# A minibinder on a helix and strand of an Aliikangiella monooxygenase

The binder covers a patch of the antibiotic biosynthesis monooxygenase from Aliikangiella where a helix lies beside a β-strand. The helix presents charged and nonpolar side chains, while the strand offers small or hydrophobic residues and backbone groups available for hydrogen bonding. All structures and binding effects here are predictions from scoring modelled complexes, not measurements.

Target sequence: MIRVIIERQINDGCFHDYLDLIRRARKQATAIDGFIAGELLHEKSNENHAVIISSWENCESWESWLNSEERKAVMSDMRPLLENDEKITVLESSQLLS

Starting binder, 68 residues: GYEIRVYLFRTKLGYVNVMAERVDENGRSLEVVDEGAEKIESEEDFERLVKRLEEKFGIEIDPDEENQ

Each candidate is built on the best design so far, called the reference, and compared with it. The starting binder is the first reference.

## F9W/E35Y

This candidate is inferior by the score. In the reference, binder Phe9, on strand 1, lies against target Arg26, Lys27 and Thr30. Binder Glu35, on strand 3, forms a salt bridge with target Arg26, touches Glu39 and hydrogen-bonds to the Leu40 backbone. The larger rings may be hard to accommodate, but the candidate has no reliable pose to show this.

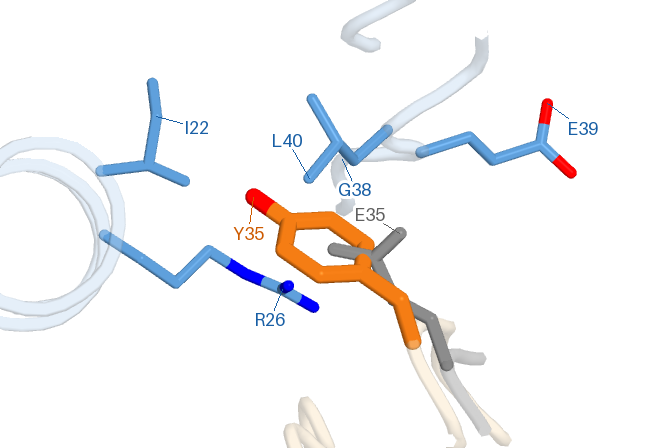
E35Y near target Arg26, Glu39 and Leu40, with the old side chain gray, the new one orange and target residues blue. Only one of the repeated predictions is pictured each time, with dashes for its possible hydrogen bonds; the discussion ignores those that don't recur across predictions.

## Y15R/E66V

The pair is computed to be strongly unfavorable. Binder Tyr15, on strand 2, rests on target Ile36, whereas the binder's loop residue Glu66 makes no lasting contact. The new placement is uncertain, but a charged arginine plausibly covers isoleucine less well than an aromatic ring does.

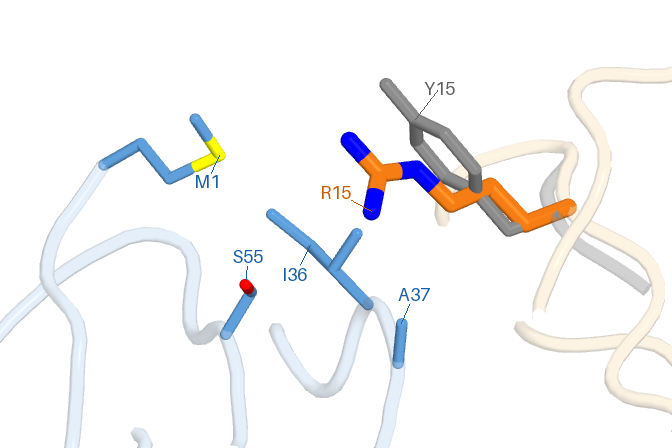
Y15R, laid onto the earlier design's pose, with target Ile36, Ala37 and Ser55.

## Y7L/R28Y

These replacements are expected to hurt. Binder Tyr7, on strand 1, lies against target Arg23, and binder Arg28 grazes target Asp17 and Asp20 from a loop. The candidate gives up a ring beside an arginine and a positive charge near two acids. Either could matter, and no dependable pose emerges.

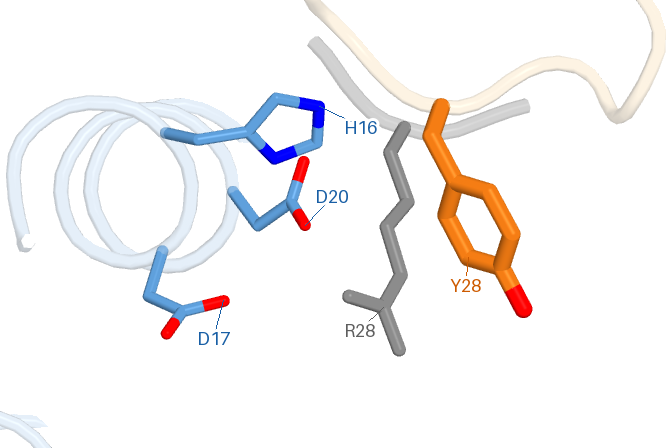
R28Y with target His16, Asp17 and Asp20.

## S29Y/E35V

By the score, this candidate is inferior. Binder Ser29 sits in a loop against target Leu19, hydrogen-bonding to Asp20 and, through backbone, to His16 and Asp20. Tyrosine may be too large there, and valine cannot make the polar contacts of binder Glu35. Both explanations are tentative because the complex is not modelled with confidence.

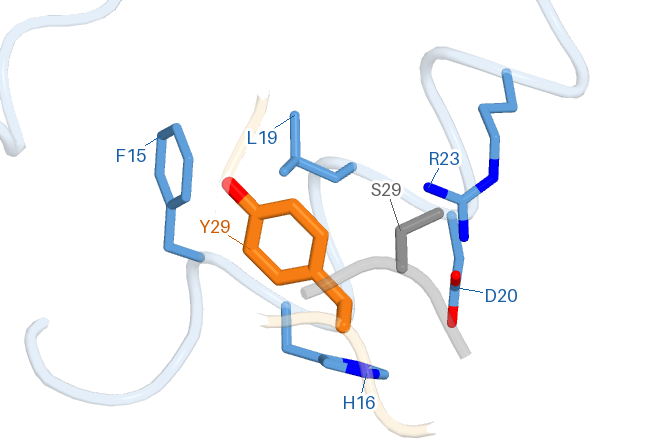
S29Y with target His16, Leu19, Asp20 and Arg23.

## L30M/E66D

The score is essentially unchanged. Binder Leu30, on strand 3, packs against target His16 and makes a backbone hydrogen bond to it, while methionine only brushes His16 and Leu19. Binder position 66 stays free of steady contacts. The close fit of leucine therefore appears dispensable here.

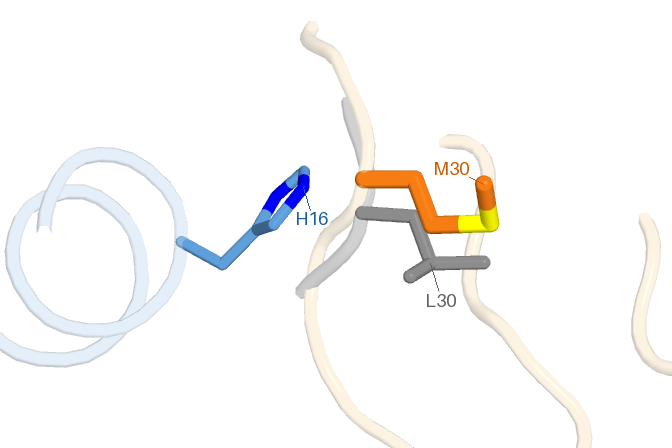
L30M beside target His16.

## E35L/E66M

This pair is computed to be neutral. Binder Leu35 loses the glutamate's contacts, and Met66 makes none that persist. The bonds from binder Ser29 to target Asp20 and from binder Leu30 to target His16 also go. Possibly in compensation, binder Asp34 takes over the salt bridge to target Arg26, and binder Val32 settles against target Leu19 and Leu40.

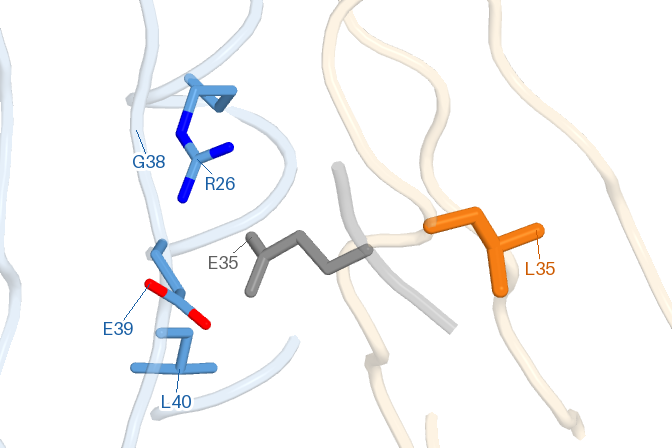
E35L with target Arg26, Glu39 and Leu40.

## L13A/E35D

The combination is computed to be unfavorable. Binder Leu13 reaches from a loop to target Gly34, Ile36 and Glu57, a span that alanine is probably too short to cover. Aspartate keeps the charge at binder position 35 but shortens its reach. With no trustworthy pose, the cost cannot be assigned to either.

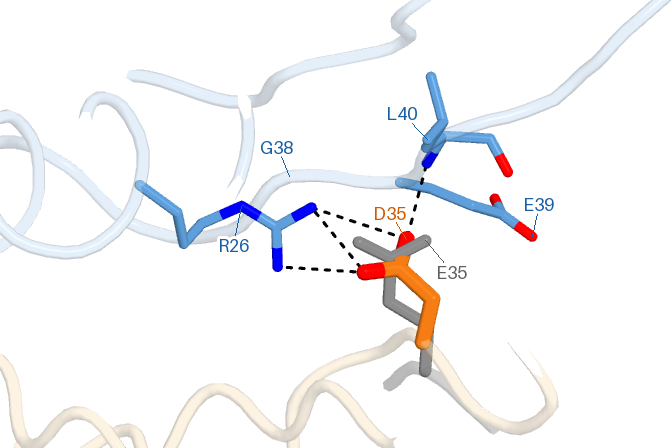
E35D with target Arg26, Glu39 and Leu40.

## D34Y/E35Q

This candidate is superior by the score and becomes the reference. Binder Gln35 gives up the salt bridge to target Arg26 but keeps the hydrogen bond to the Leu40 backbone and packs against both Glu39 and Leu40. A neutral amide may sit more comfortably beside that target glutamate. Neither residue at binder position 34 makes a steady contact, though removing its charge could contribute. The backbone bond from binder Leu30 to target His16 is lost.

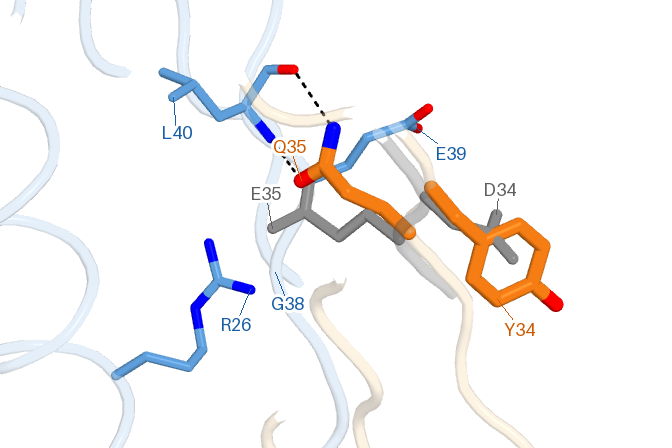
D34Y/E35Q with target Arg26, Gly38, Glu39 and Leu40.

## F9D/S29P

The replacements are expected to hurt. Where binder Phe9 packs along target Arg26 and Lys27, aspartate makes only glancing contact, suggesting that these long side chains favor a broad nonpolar partner over a short acid. Binder Pro29 touches target Leu19 and Asp20 but loses the serine's hydrogen bonds to His16, Asp20 and Arg23. Binder Val18 and Met19 gain contacts with target Arg26, without making up the difference.

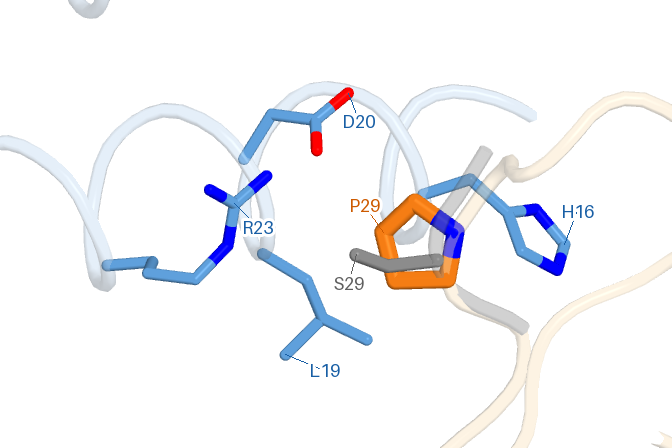
S29P with target His16, Leu19, Asp20 and Arg23.

## N17S/L30V

This candidate is far inferior by the score and lacks a credible pose. Binder Asn17, on strand 2, hydrogen-bonds to the backbone of target Ile36 and Gly38 and touches Ala37. Serine is unlikely to bridge both backbone sites. Binder Leu30 only skims the target helix, but a β-branched valine could disturb the binder's local shape, so the cause remains open.

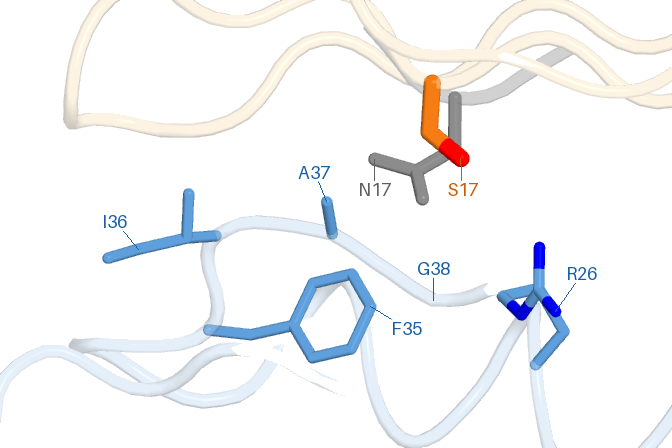
N17S with target Phe35, Ile36, Ala37 and Gly38.

## N17G/Q35D

The computed effect is negligible. Binder Gly17 loses all the asparagine's contacts, while binder Asp35 restores the salt bridge to target Arg26 and retains the bond to the Leu40 backbone. The two effects may cancel. Evidently the asparagine's hydrogen bonds are not always required, so their loss alone is a doubtful explanation for N17S/L30V.

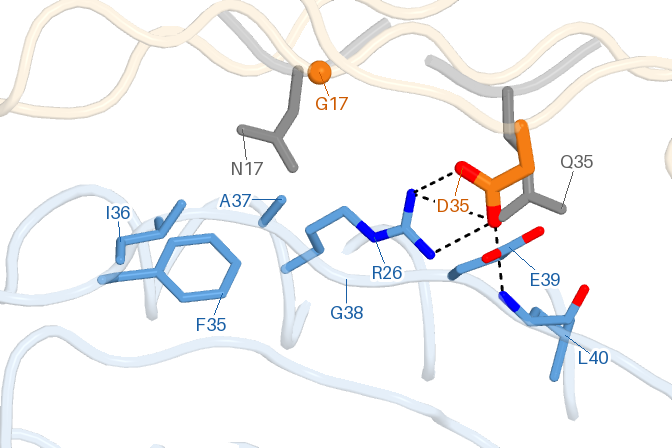
N17G/Q35D with target Arg26, Ile36, Gly38 and Leu40.

## S29A/A37T

The pair is computed to be favorable, and both replacements enter the reference. On strand 3, binder Thr37 packs against target Ala37, which the shorter alanine scarcely reaches. Binder Ala29 loses the serine's hydrogen bonds and only lightly touches target His16 and Leu19. Closer packing by threonine may explain the gain, though neither replacement is tested alone.

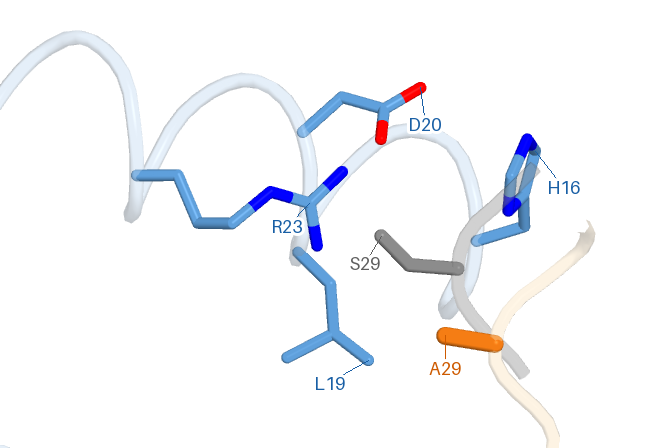
S29A with target His16, Leu19, Asp20 and Arg23.

## N17Y/T37M

These replacements are expected to hurt badly. In the reference, binder Asn17 and Thr37 both touch target Ala37, with the asparagine also bonded to the neighboring backbone. Two larger side chains may crowd that strand, although the modelled placement is too uncertain to confirm a clash.

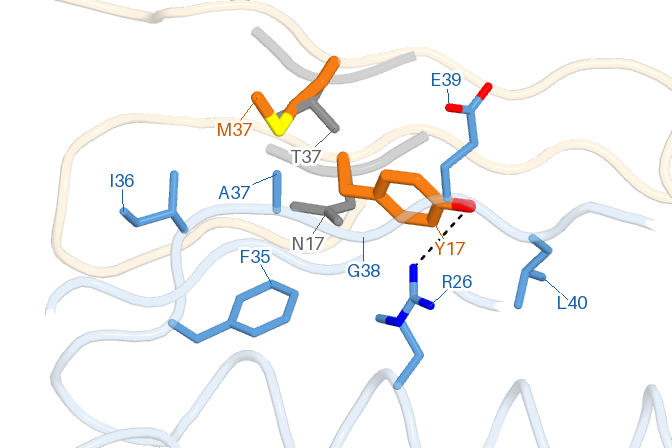
N17Y/T37M with target Ile36, Ala37, Gly38 and Glu39.

## Y15M/G27L

The score makes this candidate markedly inferior. Binder Met15 hardly reaches target Ile36, on which the tyrosine rests. In a binder loop, Leu27 gains a backbone hydrogen bond to target Arg23 that glycine lacks in the reference. Other contacts shift: binder Arg28 trades target His16 for a salt bridge with Asp17, binder Phe9 and Thr11 reach target Thr30, and packing on target Arg23 and Ala31 is reduced. Poorer coverage of Ile36 is a plausible cause, as is losing the loop's flexible glycine.

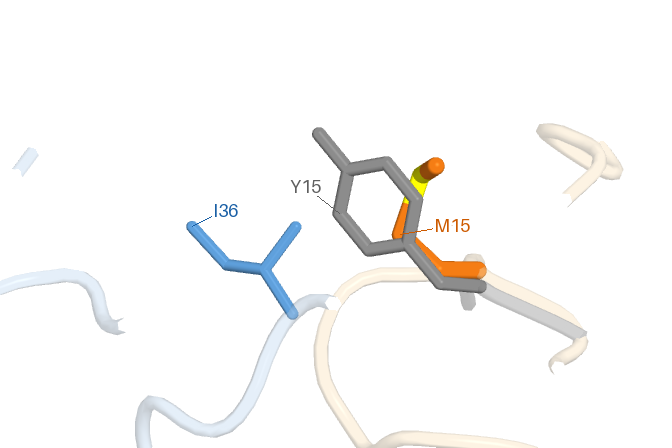
Y15M beside target Ile36.

## Y7E/Y15E

This pair is computed to be highly unfavorable, and no convincing pose results. It removes the binder's rings from both target Arg23 and Ile36. Glutamate could in principle pair with the arginine, but it offers little to the isoleucine. The result fits a need for aromatic surface at one or both positions.

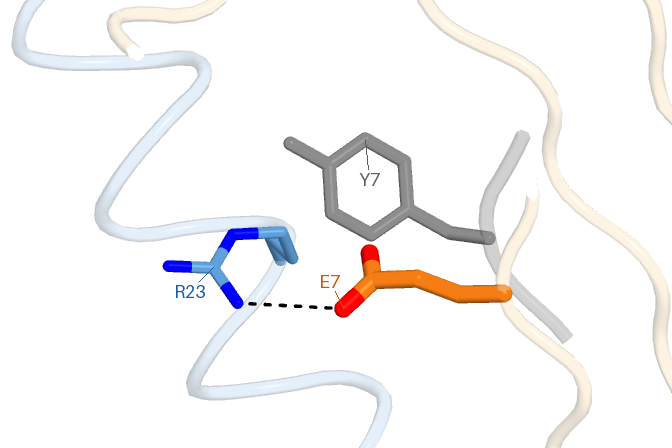
Y7E beside target Arg23.

## Y7I/F9M

The candidate is inferior by the score. Binder Ile7 still touches target Arg23, and binder Met9 keeps target Arg26 and Lys27, but Arg23 loses its packing with binder positions 9 and 21. Binder Arg5 also comes close to that like charge. Binder Arg28 gains a salt bridge to target Asp17 and binder Ala29 packs on target Leu19, to no net benefit. Flat rings seem to suit this basic stretch better than aliphatic chains.

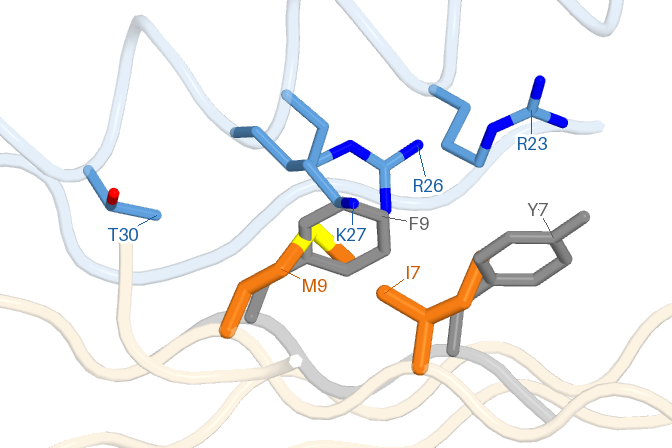
Y7I/F9M with target Arg23, Arg26, Lys27 and Thr30.

## T11L/N17W

A large unfavorable effect is computed. Binder Thr11, on strand 1, touches target Phe35, and binder Asn17 bonds to the target backbone just beyond it. Both replacements add bulk, and tryptophan probably fits poorly so close to the strand. The pose is unreliable, and leucine may share the blame.

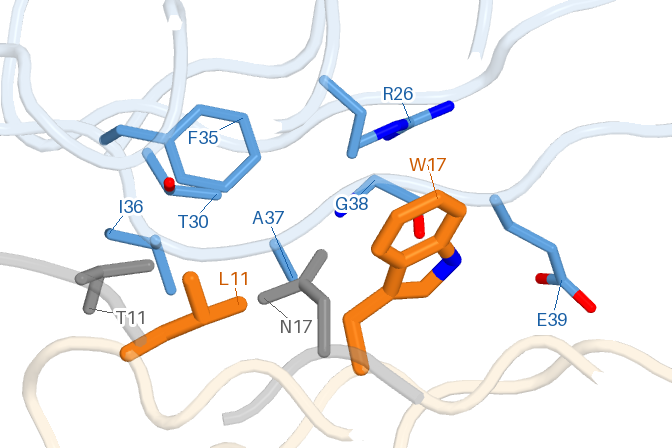
T11L/N17W with target Thr30, Phe35, Ile36 and Gly38.

## E21M/E31D

These replacements are expected to help, and both are kept. On strand 2, binder Met21 packs against target Arg23 without the glutamate's salt bridge. Arg23 now hydrogen-bonds to binder Tyr7 and the backbone at binder Gly27, while losing contact with binder Phe9. Binder Asp31 grazes target Phe15 and Leu19, where glutamate has no steady contact, and binder Arg28 pairs with target Asp17. The new arrangement around Arg23 may account for the gain, but the replacements are not separated.

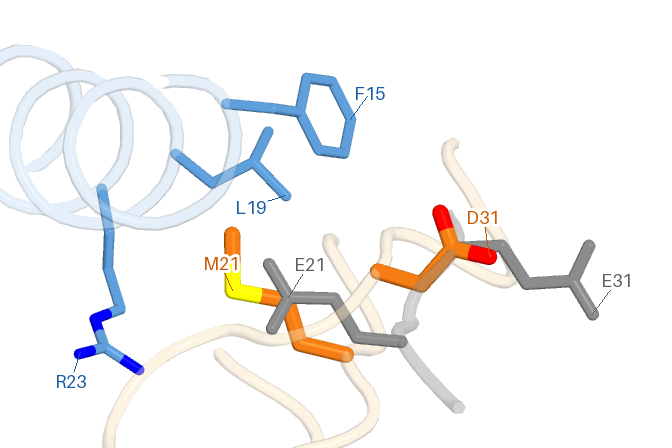
E21M/E31D with target Phe15, Leu19 and Arg23.

## What the predictions favor on this target

The best design carries E21M/S29A/E31D/D34Y/E35Q/A37T. It is far superior to the start by the score, and its interface is predicted with confidence.

Final binder: GYEIRVYLFRTKLGYVNVMAMRVDENGRALDVVYQGTEKIESEEDFERLVKRLEEKFGIEIDPDEENQ

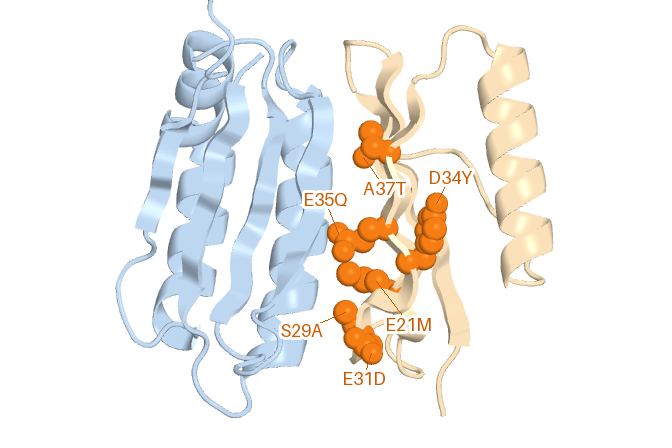
The whole final complex, with the target pale blue, the binder pale orange and side chains that differ from the start as orange spheres.

Because replacements come in pairs, each preference is an inference. Along the target helix, the predictions favor aromatic rings at binder positions 7 and 9, against target Arg23, Arg26 and Lys27, with methionine at 21 also covering Arg23. A small residue suits binder position 29, beside target Leu19 and Asp20, where tyrosine and proline both appear in inferior candidates. Binder Arg28 supplies a charge partner for target Asp17, although that bridge also forms in inferior candidates.

Along the target strand, the predictions favor covering Ile36 with binder Leu13 and Tyr15; every candidate that replaces that tyrosine is far inferior. Binder position 17 is best left as asparagine, bonded to the target backbone. Glycine is tolerated there alongside Q35D, whereas serine and large rings accompany steep losses. Threonine at binder position 37 fits against target Ala37, and glutamine at binder position 35 reaches the target Leu40 backbone without carrying a charge.

The starting salt bridges to target Arg23 and Arg26 appear expendable. The changes to avoid are stripping the rings from binder positions 7, 9 and 15, enlarging the ring at 9, and adding bulk at 17 or 29.